# A nanobody on the helices of a hemerythrin family protein

The surface we are looking at is a helical face of a hemerythrin family protein from Aquificales, where hydrophobic side chains lie among polar and acidic ones. Our binder, a nanobody, covers it with all three CDR loops.

Here is the target: MIEFGSELILGIENIDKEHRTLVDMLNHTYKLLKTSDAKDKDKIAEINEFFIGNLIAYVELHLNNEEEFMKSIEYPELSSHKLVHGIFRSEIYNLLPYVERGDPKGYRQALSLSWGWLYNHIARTDKKYAVWAKKHIKF

And here is the starting nanobody: QVQLVESGGGLVQPGRSLRLSCAASGYTISNSYMAWYRQAPGKQRELVASIFGFGITHYADSVKGRFTISRDNGKNTVYLQMNSLKPEDTAVYYCNVNYKKYWGQGTQVTVSS

Folding the sequences together gives this model.
């Protein structure tokens, strides 16, 4: 289970909500995979397909909203931040083969790696624009 | 085979309402991402509203407060309630399931006096 700790809070309400939602989606998917019978591969594959489809869509929504926010505050490192977003997208898309194979053990491992990327991105890379915004934006 | 059938489009006066339906067959929508997109003549297809597996919804800024996405799992159908329609809402509206994977053929909405 992944915990949304204070180190992930940026202080930007809409973005913090979206980060909580991403964590909730990852936790829900992980819980379903952990509590499912590993022998029921059709059920596991069905769950993975539905939640992976949603996760990909939500990641795209979130990353676009985050990029629009950085653009709106004229964040100087927007271009380099977009490159990091491309890496994160790739990590999420790497989950798709596990849906096709119906491999719940490999899928749980892939989710754990995706959490590591999400955590590091929010706690370190996103923090940079949040700190910059507080220094340069009065709201 | 996954099929999405949109209905409920038409010609209406500004300020009126329409309800679009997208009935899915060959796919169970209960925990799926579903969305409405629209495409006006000469413009790119744009996201209008989406509903996620946890019931989380998202709306384009241009339609917030006027449009509502919902789904009926019993009918395997997603809806777009469109209130206070404006001429700029004129477009072909497309249903999407599973983030850009499955598409309907579209339904025309025209808002004109």
């Amino acid at each position: 289970m992944i915990e949304f700790g204070s180190e992930l809070i940026l202080g930007i309400e809409n973005i913090d909500k979206e980060h909580r939602t991403l964590v909730d989606m990852l936790n829900h998917t992980y819980k379903l995979l952990k509590t499912s019978d590993a022998k029921d591969k059709d059920k596991i594959a069905e769950i993975n397909e539905f939640f992976i489809g949603n996760l990909i869509a939500y990641v795209e929504l979130h990353l676009n909203n985050e990029e629009e926010f950085m653009k709106s505050i004229e964040y100087p490192e927007l271009s380099s931040h977009k490159l990091v977003h491309g890496i994160f997208r790739s990590e999420i898309y790497n989950l798709l083969p596990y849906v096709e194979r119906g491999d719940p053990k490999g899928y749980r491992q892939a989710l754990s790696l995706s959490w590591g990327w999400l955590y590091n991105h929010i706690a370190r890379t996103d923090k940079k624009y949040a700190v910059w915004a507080k220094k340069h934006i009065k709201f | 085979q996954v099929q999405l059938v949109e209905s409920g489009g038409g010609l209406v006066q500004p300020g009126r309402s329409l309800r679009l339906s997208c009935a899915a067959s060959g796919y169970t929508i209960s925990n799926s991402y579903m969305a409405w997109y629209r495409q006006a003549p000469g413009k790119q297809r744009e996201l209008v509203a989406s509903i996620f597996g946890f019931g989380i919804t998202h709306y384009a800024d241009s339609v917030k407060g006027r449009f509502t996405i919902s789904r009926d799992n019993g009918k395997n159908t997603v809806y777009l309630q469109m209130n206070s329609l404006k001429p700029e809402d004129t477009a072909v509206y497309y249903c999407n399931v599973n983030y850009k994977k499955y598409w309907g053929q579209g339904t025309q909405v025209t808002v004109s006096s």

Numbering is sequential along each chain and follows no antibody scheme. At the outset, binder Asn31 and Gly53 make backbone hydrogen bonds to target Asn54. Around them, the binder's aromatic rings rest on target residues including Met25, His28, Ala57, Tyr58 and Leu61.

All the structures are computed, and each effect reflects how a prediction model rates the interface, with nothing measured. We build each variant on the best design so far, the reference, and compare the two.

## 1. p.Phe52His

We begin in CDR2, where binder Phe52 lies against target Ala57, Tyr58 and Leu61. Histidine here is predicted to weaken binding, so the starting design remains the reference. The new ring keeps those partners, and binder Phe54 and Ile56 even gain contacts. Presumably this hydrophobic patch suits a phenyl ring better than a polar imidazole.

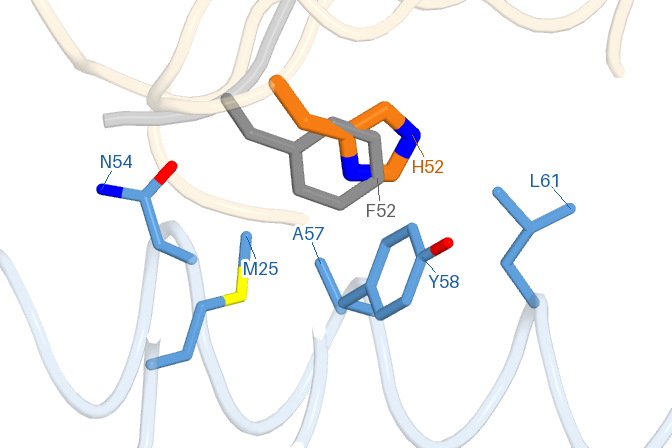
Binder p.Phe52His, with the old side chain in gray, the new in orange, and target residues including Ala57, Tyr58 and Leu61 in blue. Dashes in these pictures mark polar contacts in a single prediction; the description keeps to bonds found in a majority of the models.

## 2. p.Phe54Gln

Further along the loop, binder Phe54 rests on target Met25 and His28. The mutation is predicted to diminish binding, and we set it aside. Glutamine retains Met25 but loses His28, which suggests that a flexible amide covers this spot less well than a flat ring.

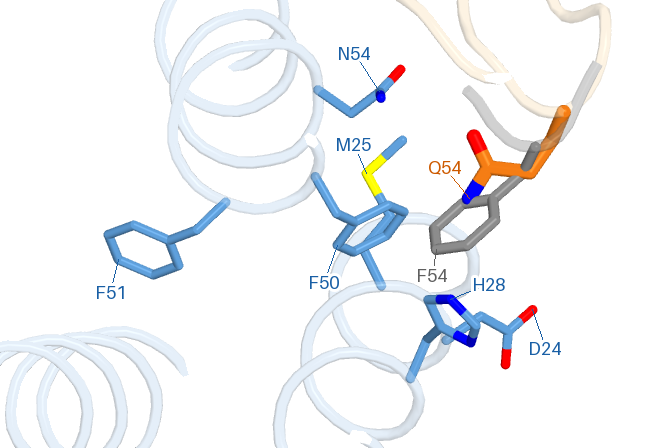
Binder p.Phe54Gln beside target Asp24, Met25, His28 and Phe50.

## 3. p.Asn98Tyr

In CDR3, binder Asn98 only grazes target Glu49 and Gly53. Tyrosine is predicted to strengthen binding, and this variant becomes the reference.

The ring settles against target Asn48, Glu49 and Ile52. Elsewhere, binder Thr28 gains a backbone hydrogen bond to target Glu49 and binder Lys101 forms a salt bridge with target Glu100, while binder Tyr99 leaves target Ile56. The larger side chain probably fills space that asparagine leaves open.

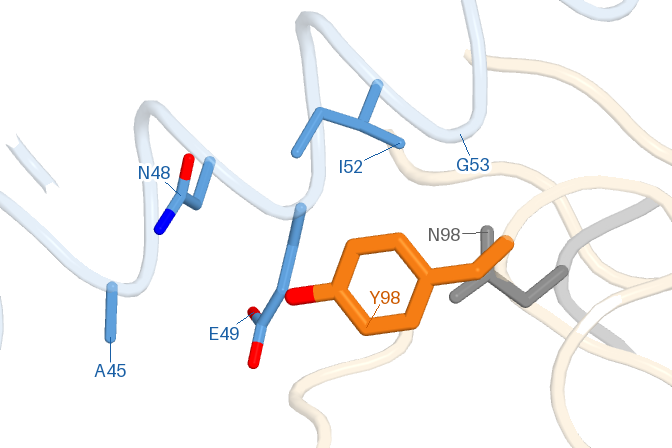
Binder p.Asn98Tyr with target Asn48, Glu49, Ile52 and Gly53.

## 4. p.Ile56Thr

Back in CDR2, binder Ile56 contacts target Thr21. This change is predicted to weaken binding sharply, so isoleucine stays. Threonine merely brushes target Tyr58, and among other rearrangements binder Phe52 loses target Met25. Isoleucine's nonpolar bulk may help seat the whole loop.

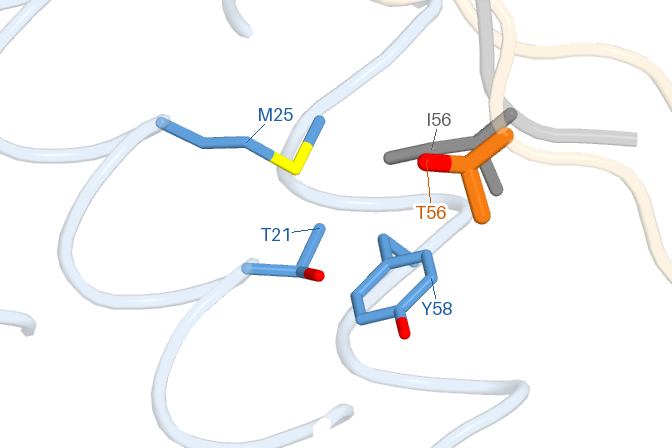
Binder p.Ile56Thr near target Thr21, Met25 and Tyr58.

## 5. p.Tyr99Phe

Binder Tyr99, in CDR3, leans on target Ala57 and Glu60. Removing its hydroxyl is predicted to diminish binding, and the reference stands. Phenylalanine touches the same residues, so the contacts do not explain the result, though a hydroxyl could suit the acidic neighbor.

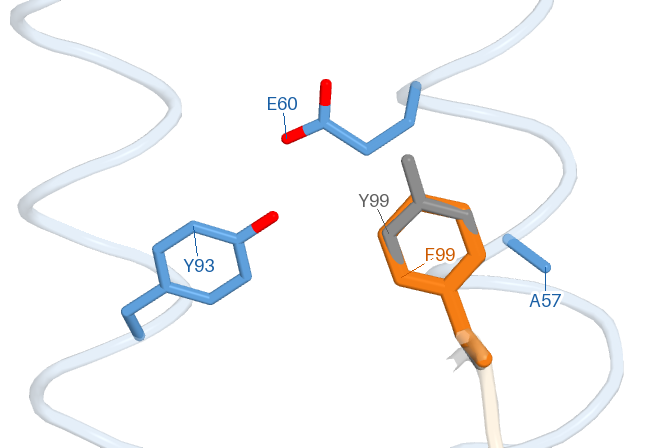
Binder p.Tyr99Phe with target Ala57, Glu60 and Tyr93.

## 6. p.Ser32Ala

Over in CDR1, binder Ser32 makes glancing contact with target Glu49, Phe50 and Asn54. Alanine is predicted to weaken binding, and we keep serine. The methyl group meets target Glu49, but the backbone hydrogen bond from binder Thr28 to that glutamate disappears. Perhaps serine's hydroxyl helps position the loop.

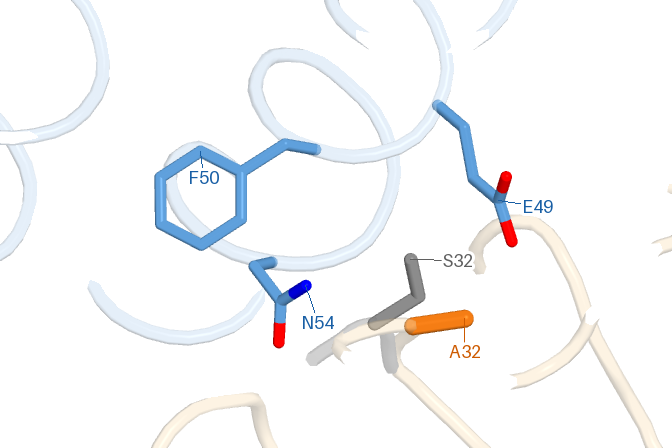
Binder p.Ser32Ala among target Glu49, Phe50 and Asn54.

## 7. p.Tyr33Ile

Next door, binder Tyr33 spreads over target Gly53, Asn54 and Ala57, with a backbone hydrogen bond to that asparagine. Isoleucine is predicted to diminish binding greatly and is dropped. The model cannot place this variant reliably, leaving us no new contacts to read. A branched side chain plausibly fits worse than a ring over the helix's small glycine and alanine.

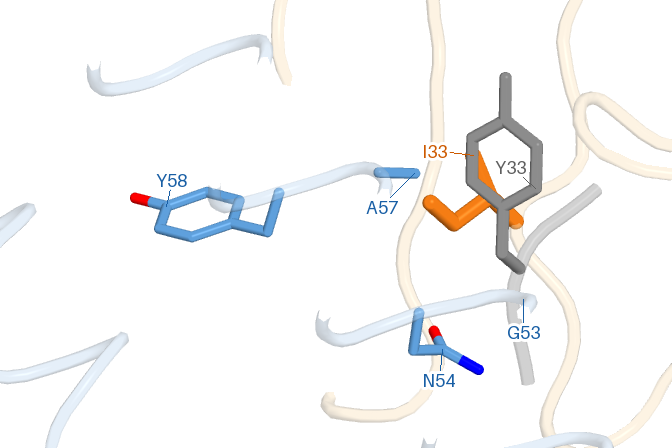
Binder p.Tyr33Ile with target Gly53, Asn54, Ala57 and Tyr58.

## 8. p.His58Trp

Binder His58, in CDR2, sits against target Leu61. Tryptophan is predicted to weaken binding markedly, so the reference holds. Contact with the leucine survives, but the links from binder Thr28 to target Glu49 and from binder Lys101 to target Glu100 are lost. The bulky indole may shift the nanobody, or histidine's own polarity may matter.

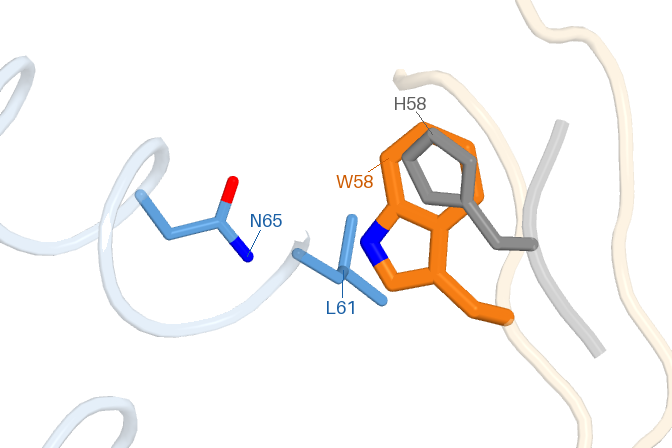
Binder p.His58Trp beside target Leu61 and Asn65.

## 9. p.Phe54Ser

We return to binder Phe54, which in the current reference covers target Asp24, Met25, His28 and Phe50. Serine is predicted to diminish binding severely, and phenylalanine remains. No trustworthy arrangement of the complex emerges. Taken with the glutamine variant, this suggests that the site needs a large hydrophobic surface.

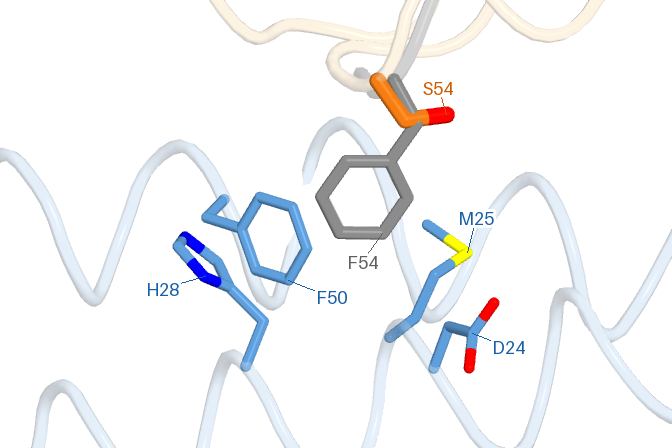
Binder p.Phe54Ser with target Asp24, Met25, His28 and Phe50.

## 10. p.Asn31Met

In CDR1, binder Asn31 bonds to target Asn54 through its backbone. Methionine is predicted to weaken binding and is not carried forward. That hydrogen bond persists and binder Tyr98 picks up target Gly53, but binder Thr28 loses its bond to target Glu49. The cost may therefore come through the loop's shape.

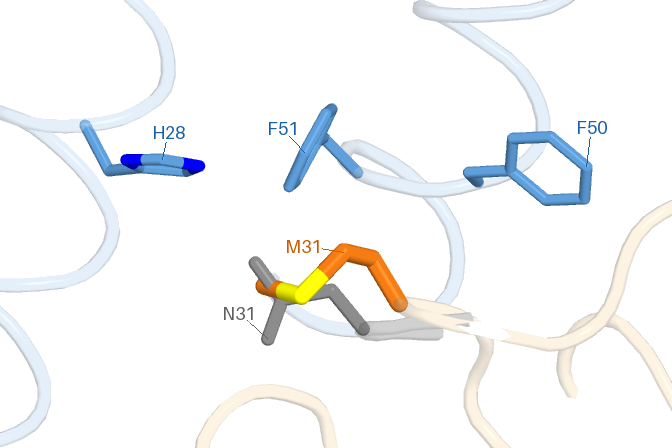
Binder p.Asn31Met near target His28, Phe50 and Phe51.

## 11. p.His58Phe

Now a different ring replaces binder His58, next to target Leu61. The mutation is predicted to diminish binding substantially, so we retain histidine. Phenylalanine still meets the leucine, and the unchanged contacts offer no explanation. Since both replacements are larger and more hydrophobic, I infer a preference for a compact, polar ring.

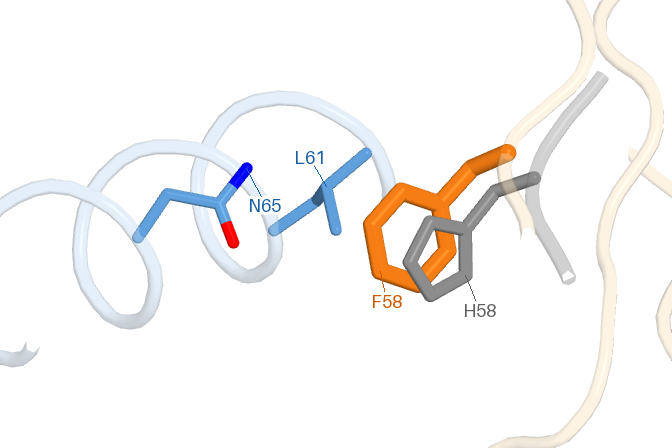
Binder p.His58Phe beside target Leu61 and Asn65.

## 12. p.Tyr27Asp

Binder Tyr27, in CDR1, lies along target Glu49. Aspartate is predicted to weaken binding, and we leave it behind. It finds no lasting partner on the target. Binder Ser32 and Tyr33 gain hydrogen bonds, but binder Thr28 loses its own and Lys101 loses its salt bridge. Repulsion between aspartate and target Glu49 is a likely cause.

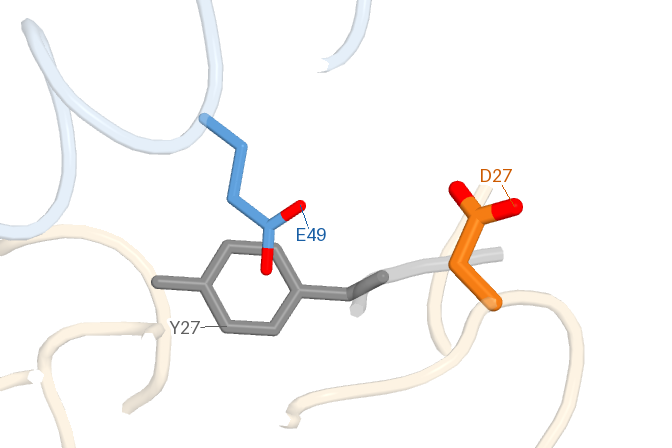
Binder p.Tyr27Asp with target Glu49.

## 13. p.Gly53Thr

Binder Gly53, in CDR2, makes a backbone hydrogen bond to target Asn54. Adding a side chain is predicted to diminish binding, so glycine stays. Threonine keeps the bond and presses on target Phe50 and Asn54. However, binder Phe54 loses target Phe50, and binder Thr28 loses its bond to target Glu49. The added bulk seems to displace more useful contacts.

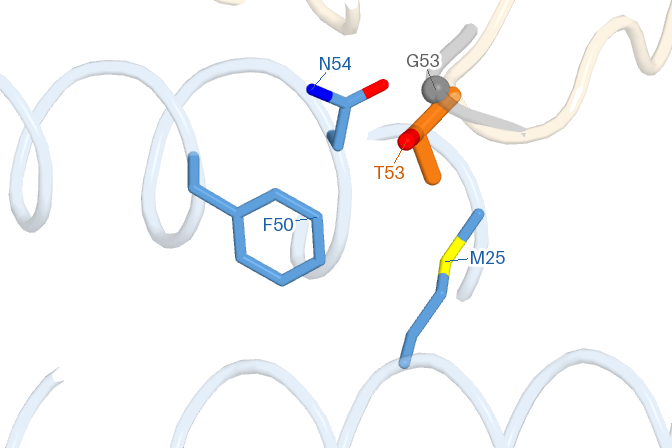
Binder p.Gly53Thr among target Met25, Phe50 and Asn54.

## 14. p.Thr28Arg

Binder Thr28, in CDR1, reaches target Glu49 through a backbone hydrogen bond. Arginine is predicted to boost binding, and this variant, which also carries Tyr98, becomes the reference.

Arginine preserves that bond, lies against the glutamate and forms a salt bridge with it. It also hydrogen bonds to the backbone of target Asp42. Its length and positive charge probably complement this acidic stretch of helix.

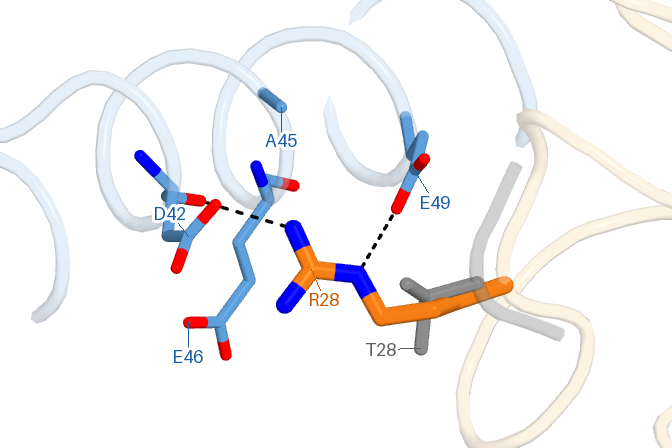
Binder p.Thr28Arg with target Asp42, Ala45, Glu46 and Glu49.

## 15. p.Asn31His

We revisit binder Asn31 and its backbone hydrogen bond to target Asn54. Histidine is predicted to weaken binding by a wide margin, so the reference is unchanged. The bond again survives, but binder Arg28 loses its salt bridge with target Glu49 and its hydrogen bond to target Asp42. As with methionine, a larger side chain appears to disturb binder position 28.

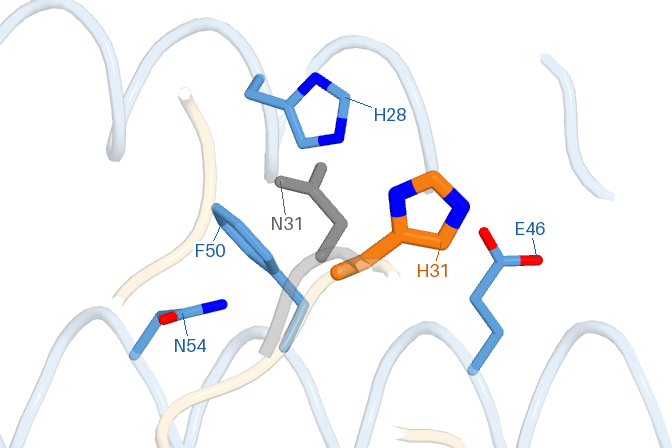
Binder p.Asn31His near target His28, Glu46, Phe50 and Asn54.

## The resulting design

The best design overall is p.Thr28Arg + p.Asn98Tyr. Together, these mutations are predicted to strengthen binding relative to the start, with moderate confidence in the modelled interface.

Its sequence is: QVQLVESGGGLVQPGRSLRLSCAASGYRISNSYMAWYRQAPGKQRELVASIFGFGITHYADSVKGRFTISRDNGKNTVYLQMNSLKPEDTAVYYCNVYYKKYWGQGTQVTVSS

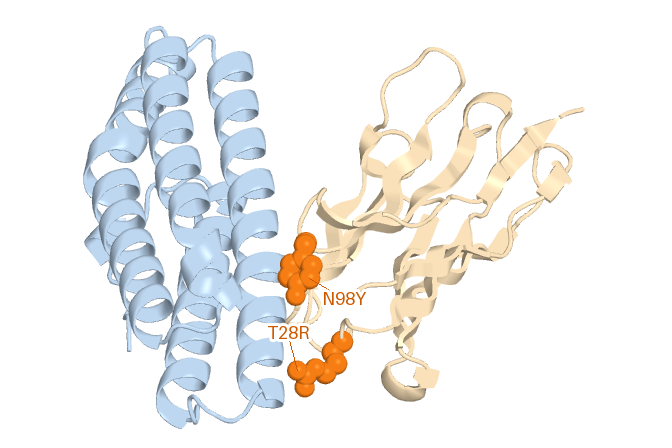
The whole final complex, with the target pale blue, the binder pale orange, and the side chains from p.Thr28Arg + p.Asn98Tyr as orange spheres.

## What this target wants

The predictions favor an aromatic core on the binder: Tyr33 over target Gly53, Asn54 and Ala57, Phe52 against target Tyr58 and Leu61, and Phe54 against target Met25 and His28. They also favor keeping binder Asn31 and Gly53 compact, with their backbones bonded to target Asn54.

Around target Glu49, the preferred binder residues are a long, positive Arg28 and the broad rings of Tyr27 and Tyr98. Binder Lys101 pairs with target Glu100, though no variant tests it. Elsewhere on the binder, the predictions favor nonpolar Ile56, polar His58 and the hydroxyls of Ser32 and Tyr99.

They argue against polar replacements at binder positions 52, 54 and 56, losing the ring at 33, negative charge at 27, and extra bulk at 31, 53 or 58, even when the local contact survives.